Engineer: The target is a PadR family transcriptional regulator from Planctomycetota, possibly just one domain of it.

Target sequence: MPPRMADKLERDLSVGTAWLVVLAVIAGADEAIHGYEIARRLADDAPEGLSFKQGTLYPMLRAMEADGLIRSSLVPSTEGPARKCFVLTPDGRRVLSAWTDTWRRTSRWVNRIVGGLDAGR

Starting minibinder, 82 residues: GLDRYIAHFRRRFGDLGPAYRRVARVLEAARDIPDAATPENRAILSAALKLAQDFEAARDGLSDEDHNLLFMIAFYFYERLQ

Predicted structure:
Amino acid sequence: MPPRMADKLERDLSVGTAWLVVLAVIAGADEAIHGYEIARRLADDAPEGLSFKQGTLYPMLRAMEADGLIRSSLVPSTEGPARKCFVLTPDGRRVLSAWTDTWRRTSRWVNRIVGGLDAGR
Amino acid sequence: GLDRYIAHFRRRFGDLGPAYRRVARVLEAARDIPDAATPENRAILSAALKLAQDFEAARDGLSDEDHNLLFMIAFYFYERLQ
């Protein structure tokens, strides 16, 4: 059967948070992070329906670089071919901070509203 | 670029058996397609992209270097599809 209304919410949240979580993973790395490692960290503990496949990740990374939020470089590897690695730019760090604040406010508001449902009545 | 990653794939996986050599041949044939200017080229590049992703998804025990290799192969095919 096709997805239900719950699947719609999961898709909308995935789309709306995708760039935030990708920027956060890149920012959380101590050094430039290669693309597979980004995908792996996004997959760790991801809620069902919010996972990122490599096919989804490539367009986002390209768009973020085009928008000046991240920068890539090819890094040599002793064990194999060069890795494409990413870091945040100063603009990327500013955007991450602003979007994190927006998410915190939005999630608090949503939690207050839905928390009333859990309290019953 | 892509040539080096696909050569590394054959070197890494090609001696593991004929199924792996078949995958290498598909990737090598798609490597020669420079862009998706025709529907035929788009189909070949799309199939190669999916093959690289499915290869990775179907296997346990890949090293971090194997995952990076497959990521870069898929990334270069994605770029050609644009």

What does the site look like?

Analyst: It combines the target's helical residues, including Tyr36, Gln54, Tyr58 and Arg62, with strand residues such as Lys84 and Phe86 and a loop from Ser77 to Ala82. All structures and binding outcomes here are computed predictions, with no experimental measurement behind them.

Engineer: We compare each variant with the reference, the best design so far. What does Y78R do in binder helix 4?

Analyst: It underperforms in silico, so the start remains the reference. An aromatic ring gives way to a flexible, positive side chain, but neither design is placed reliably on the target, so contacts cannot explain the difference.

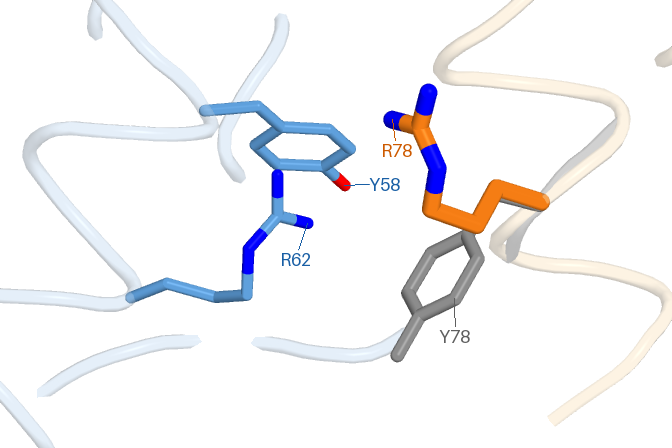
Y78R near target Tyr58 and Arg62, with the old binder laid onto the new pose, the old side chain gray, the new one orange and target residues blue. In every panel, a dashed line is a polar contact in that particular model; the text goes by what most predictions agree on, which may be fewer bonds.

Engineer: What about H8F/M72T, in helices 1 and 4?

Analyst: Predicted binding is greatly improved, and this becomes the reference. A defined complex emerges, with binder Phe8 lying against target Glu79, Gly80 and Pro81, and binder Thr72 hydrogen-bonding to the backbone of target Lys84. A flat ring plausibly suits that glycine and proline surface, though the two mutations share the credit.

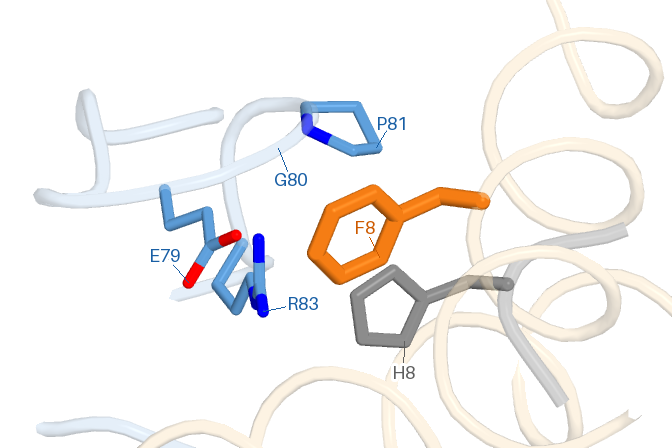
H8F beside target Glu79, Gly80, Pro81 and Arg83.

Engineer: How does F8R/F71D fare, in the same helices?

Analyst: It is expected to reduce affinity sharply and is dropped. In the reference, binder Phe8 covers the loop while Phe71 meets target Gly35, Tyr36, Tyr58 and Phe86. With charges replacing both rings, the binder has no dependable placement.

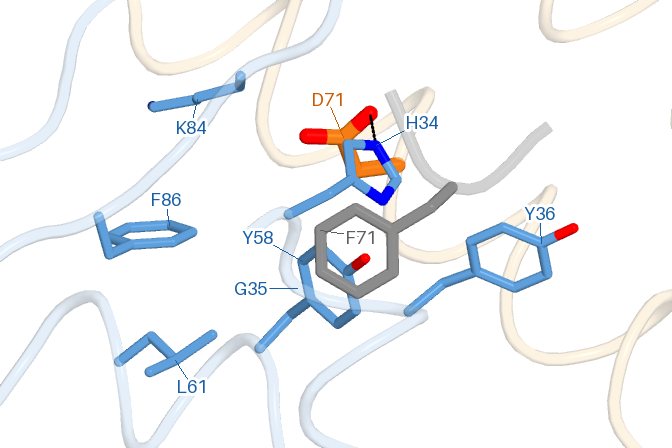
F71D with target residues including Gly35, Tyr36, Tyr58 and Phe86.

Engineer: And F8E alone?

Analyst: That is computed to be strongly unfavorable, so binder Phe8 stays. The complex becomes uncertain once the ring leaves the loop. Glutamate probably covers target Pro81 poorly and may be repelled by target Glu79.

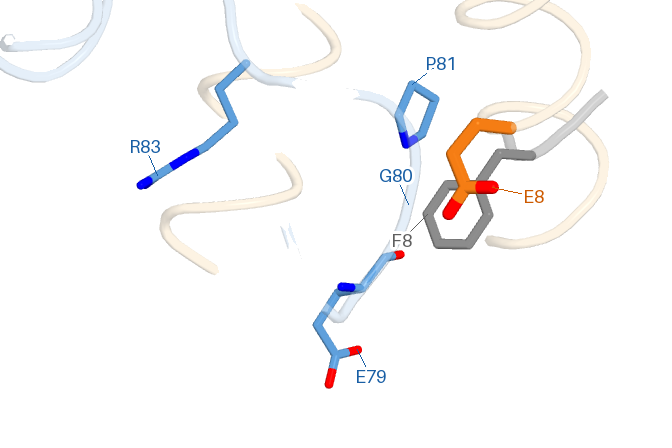
F8E beside target Glu79, Gly80, Pro81 and Arg83.

Engineer: What happens with H67A/F71E, both in helix 4?

Analyst: It underperforms badly in silico and is set aside. Binder His67 and Phe71 both rest against target Tyr36 in the reference. Trimming one and charging the other likely strips that tyrosine of its partners, and no convincing arrangement remains.

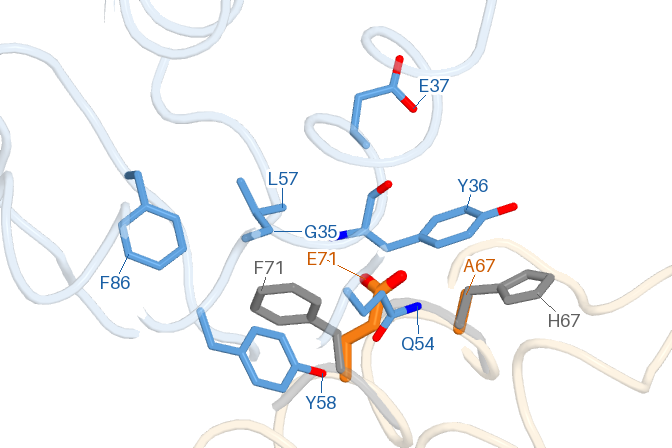
H67A/F71E laid onto the earlier design's pose, near target Tyr36, Glu37 and Tyr58.

Engineer: What of E56Q/E79D, in helices 3 and 4?

Analyst: The pair is expected to enhance affinity and is carried forward. Binder Glu56 hydrogen-bonds to target Gln54, whereas the neutral Gln56 only grazes that residue and target Tyr36. The shorter binder Asp79 preserves a salt bridge to target Arg62, and binder Phe71 loses touch with target Phe86. These contacts do not readily explain the gain.

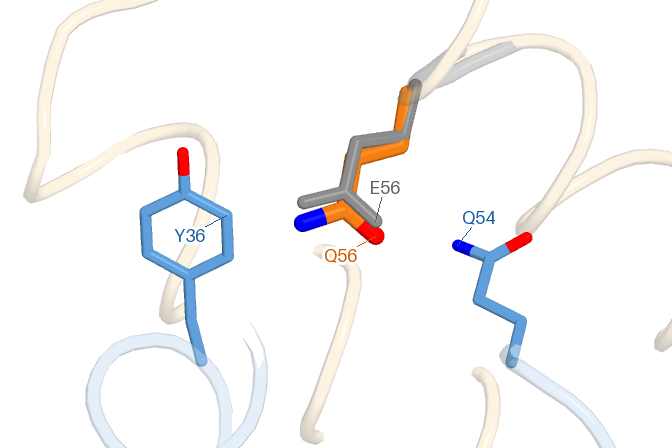
E56Q beside target Tyr36 and Gln54.

Engineer: And L51I/Q53T, within helix 3?

Analyst: It outperforms in silico and becomes the reference. Binder position 51 has no consistent partner as either residue. Binder Gln53 leans on target Gln54, while the smaller Thr53 brushes target Tyr58. Elsewhere, binder Phe71 regains target Phe86 and binder Thr72 reaches target Arg83, so the benefit may come from how helix 4 settles.

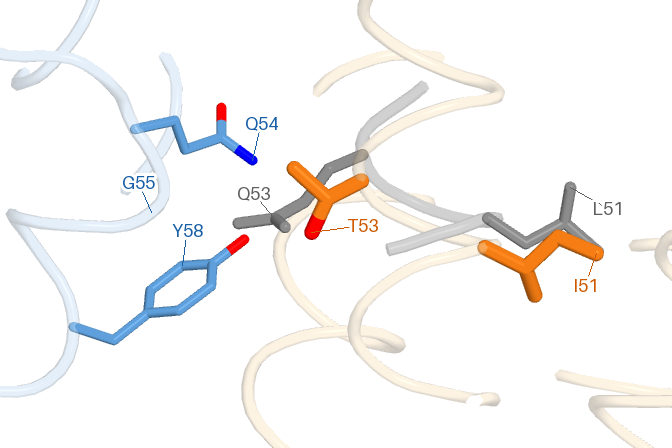
L51I/Q53T with target Gln54, Gly55 and Tyr58.

Engineer: What does F8Y/F75D do, in helices 1 and 4?

Analyst: Predicted binding is severely reduced, and the reference holds. Binder position 8 gains a hydroxyl beside the loop, while position 75 loses a ring nestled among target Tyr58, Arg62, Lys84 and Phe86. The variant cannot be placed reliably. Losing the ring looks more disruptive, but neither mutation is isolated.

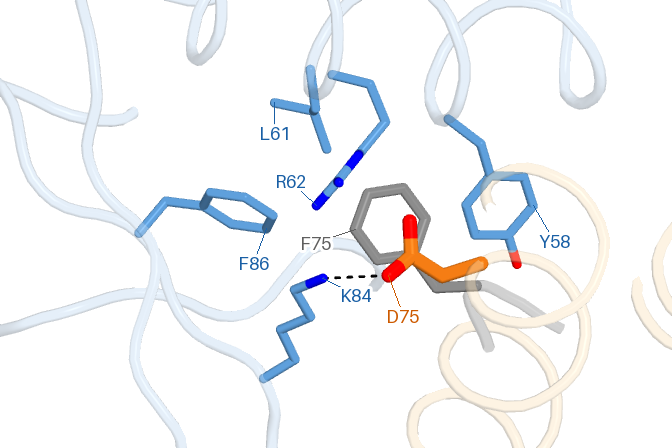
F75D among target Tyr58, Leu61, Arg62, Lys84 and Phe86.

Engineer: How about T72E/F75G, along helix 4?

Analyst: It is computed to be highly unfavorable and is discarded. Binder Thr72 normally touches target Arg83 and bonds to the Lys84 backbone. Glutamate lacks its hydroxyl, and glycine removes the binder's Phe75 ring while possibly loosening the helix. Either could explain why no clear complex forms.

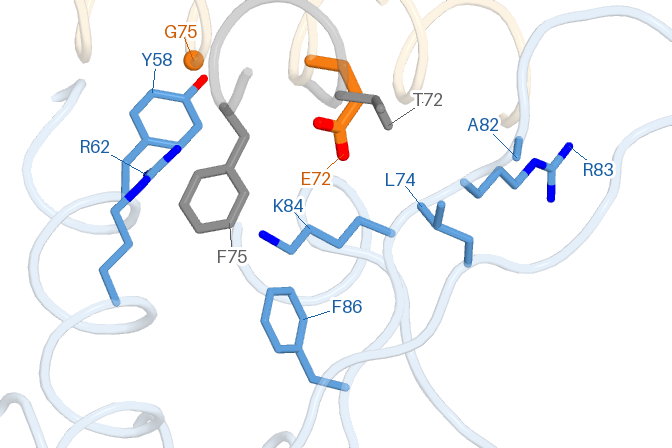
T72E/F75G near target Tyr58, Arg62, Arg83, Lys84 and Phe86.

Engineer: What comes of Q56N, in helix 3?

Analyst: Predicted binding is improved, giving a new reference. Binder Gln56 by now hydrogen-bonds to target Gln54, and Asn56 keeps that bond while settling against target Tyr36. Binder Thr53 gains contact with target Gln54 and a hydrogen bond to Tyr58, although binder Thr72 leaves target Arg83. The shorter amide may let helix 3 fit more snugly.

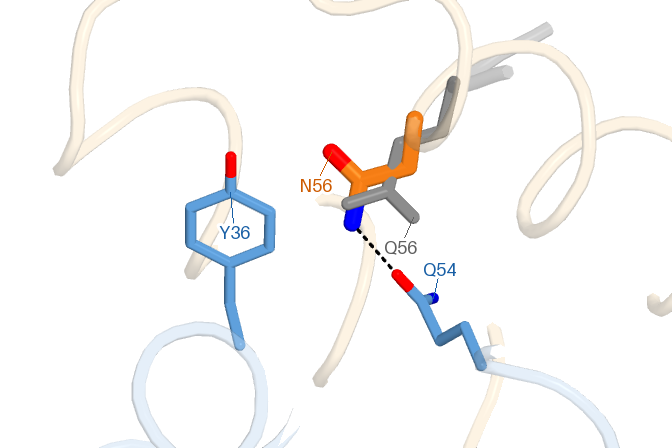
Q56N beside target Tyr36 and Gln54.

Engineer: And N68H/F71E, in helix 4?

Analyst: It is expected to reduce affinity greatly, so neither mutation stays. Binder His68 keeps the asparagine's contacts with target His34 and Arg83 and adds Tyr36. Binder Glu71 bonds to the backbone of target Gly35 and Tyr36 but loses the ring's contacts with Gln54 and Leu57. The binder's Thr53 and Asn56 hydrogen bonds also vanish, and a new salt bridge from binder Asp64 to target Arg40 apparently cannot compensate.

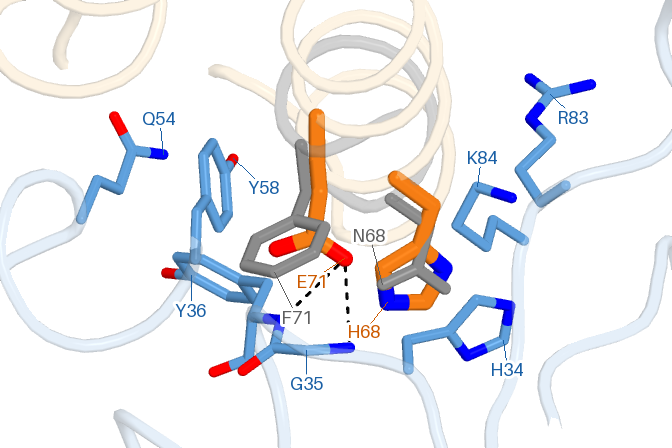
N68H/F71E near target His34, Gly35, Tyr36, Tyr58 and Arg83.

Engineer: What about Y5I/R59I, in helix 1 and a binder loop?

Analyst: This variant underperforms by a wide margin in silico and is dropped. Binder Tyr5 lies against target Pro81 and Ala82 and bonds to the latter's backbone, while isoleucine retains only Pro81. Binder Arg59 hydrogen-bonds to target Tyr36, while Ile59 finds no lasting partner. Both positions seem to benefit from reach and a polar tip.

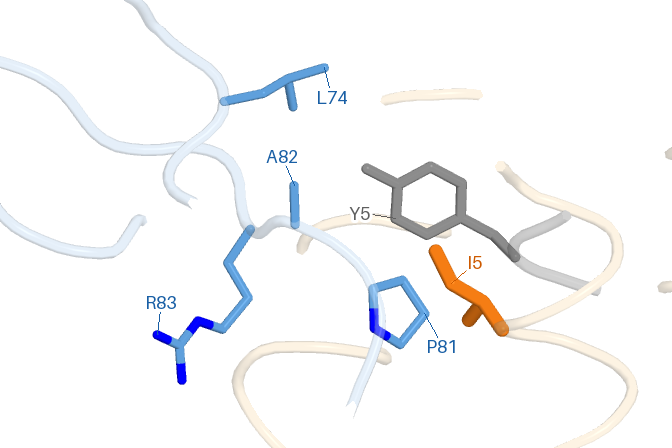
Y5I with target Leu74, Pro81, Ala82 and Arg83.

Engineer: How does Y76W do, in helix 4?

Analyst: Predicted binding is essentially unchanged, so the reference keeps Tyr76. That tyrosine only skims target Leu74, and tryptophan makes no persistent contact, suggesting a peripheral position where a larger ring adds little.

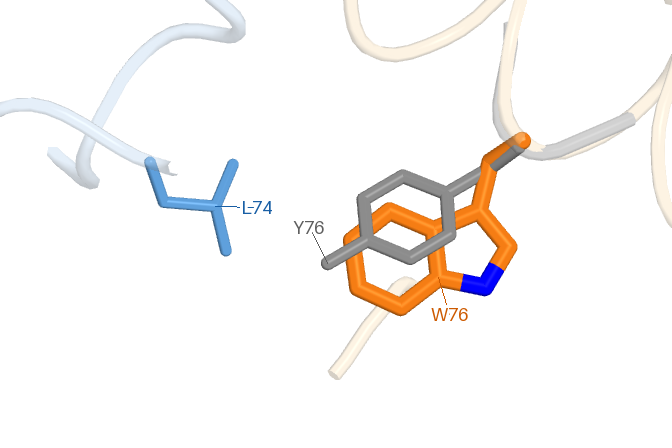
Y76W near target Leu74.

Engineer: What does F71E do by itself?

Analyst: It is computed to be very unfavorable, and binder Phe71 stays. Glutamate still touches target Gly35, Tyr36 and Tyr58, even hydrogen-bonding to Tyr58, but gives up Gln54 and Leu57. The binder's Thr53 and Asn56 bonds disappear again. A polar contact appears to be a poor substitute for the ring's broad nonpolar surface.

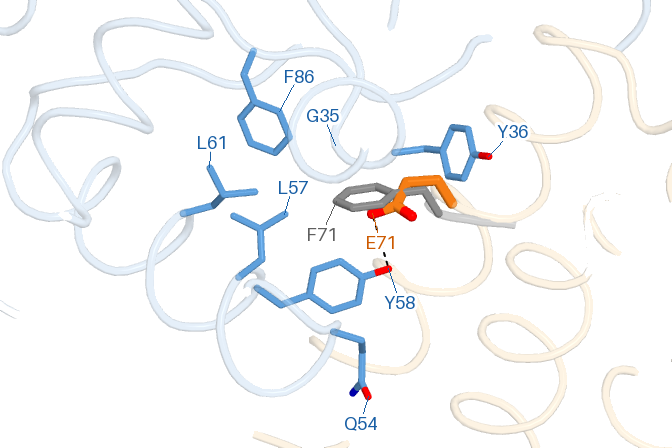
F71E among target Gly35, Tyr36, Gln54, Leu57 and Tyr58.

Engineer: And T53Q, restoring the original residue in helix 3?

Analyst: Predicted binding is reduced, so binder Thr53 is retained. Glutamine rests on target Tyr58 but lacks threonine's hydrogen bond to it and the contact with target Gln54. A short, hydroxyl-bearing side chain seems to match this spacing better.

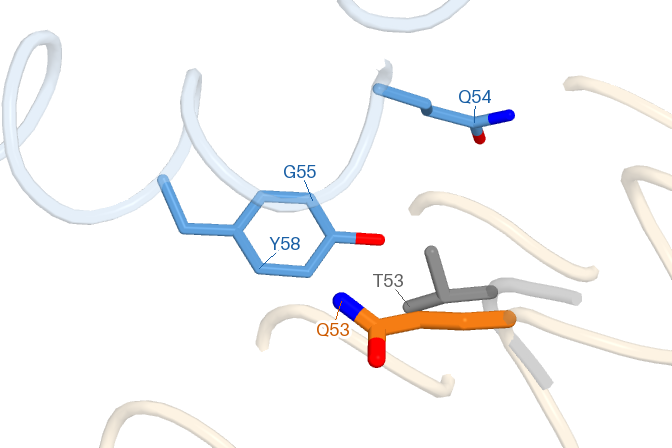
T53Q beside target Gln54, Gly55 and Tyr58.

Engineer: What happens with E65L/N68L, early in helix 4?

Analyst: It is expected to reduce affinity substantially and is not kept. Binder Glu65 hydrogen-bonds to target Thr78 and Arg83, despite sitting near the like-charged target Glu79. Binder Asn68 meets target His34 and Arg83. With leucines the binding arrangement is unresolved, perhaps because this patch needs polar partners more than relief from repulsion.

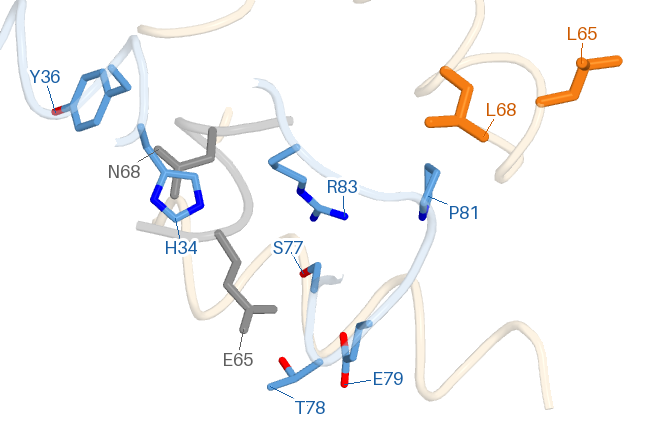
E65L/N68L laid onto the earlier design's pose, near target His34, Thr78, Glu79 and Arg83.

Engineer: How about H67G/Y78F, in the same helix?

Analyst: It underperforms in silico, leaving the reference in place. Binder Phe78 keeps the tyrosine's contacts with target Tyr58, Pro59 and Arg62. Binder Gly67 hardly reaches target Tyr36, where histidine rests, and binder Asn56 loses its hydrogen bond. Binder Asp64 gains a salt bridge to target Arg40 but also nears the like-charged Glu37. Glycine is the likelier cause, though the missing hydroxyl could matter.

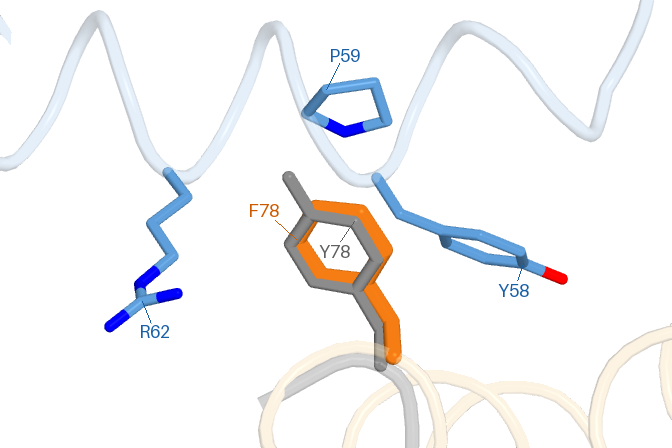
Y78F beside target Tyr58, Pro59 and Arg62.

Engineer: What does F71I give?

Analyst: Predicted binding is far weaker, so the reference stands. The ring's contacts around target Tyr36, Leu57 and Tyr58 give way to an uncertain placement. Isoleucine is nonpolar but smaller and branched, suggesting that hydrophobicity alone is insufficient here.

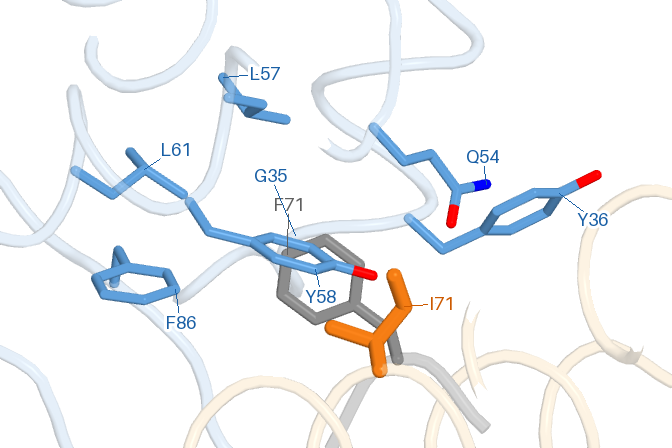
F71I among target Gly35, Tyr36, Gln54, Leu57 and Tyr58.

Engineer: And F71N?

Analyst: It is computed to be strongly unfavorable and is set aside. A small polar amide probably cannot fill the ring's space between target Tyr36 and Tyr58, and the binder finds no well-defined position.

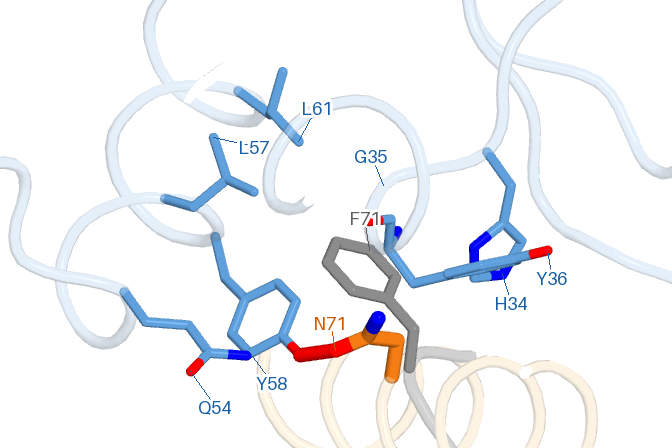
F71N among target His34, Gly35, Tyr36, Leu57 and Tyr58.

Engineer: Which design is best overall?

Analyst: The reference established by Q56N, which carries H8F/L51I/Q53T/E56N/M72T/E79D relative to the start. It far outperforms the start in silico and has a confidently predicted interface.

Final sequence: GLDRYIAFFRRRFGDLGPAYRRVARVLEAARDIPDAATPENRAILSAALKIATDFNAARDGLSDEDHNLLFTIAFYFYDRLQ

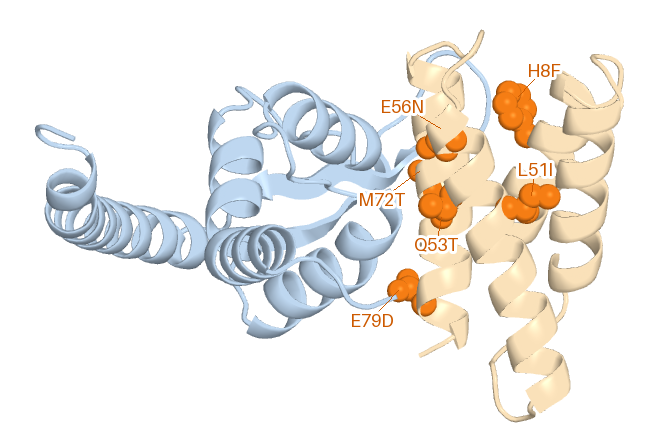
The whole final complex, with the target pale blue, the binder pale orange and side chains that differ from the start as orange spheres.

Engineer: So what does this target want from a binder?

Analyst: The predictions favor aromatic rings on both its helical face and its loop. Binder Phe71 sits by target Tyr36 and Tyr58, and glutamate, isoleucine and asparagine each fall far short of it. Binder Phe75 and Tyr78 extend that surface toward target Arg62, while binder Phe8 and Tyr5 cover the loop around target Pro81. The evidence is firmest at positions 8 and 71, where single mutations isolate the effect.

Around the rings, they favor compact polar side chains: binder Thr53 for target Tyr58, binder Asn56 for target Gln54 and, less certainly, binder Thr72 for the target's Lys84 backbone. The best design also pairs binder Asp79 with target Arg62 and keeps its own Arg59, Glu65, His67 and Asn68, though these are only changed alongside other mutations.

The predictions argue against charging or shrinking the key rings, replacing polar contacts with aliphatic side chains, and putting glycine in helix 4, with the last two resting on paired mutations. New hydrogen bonds or salt bridges are not expected to make up for losing the binder's Phe71.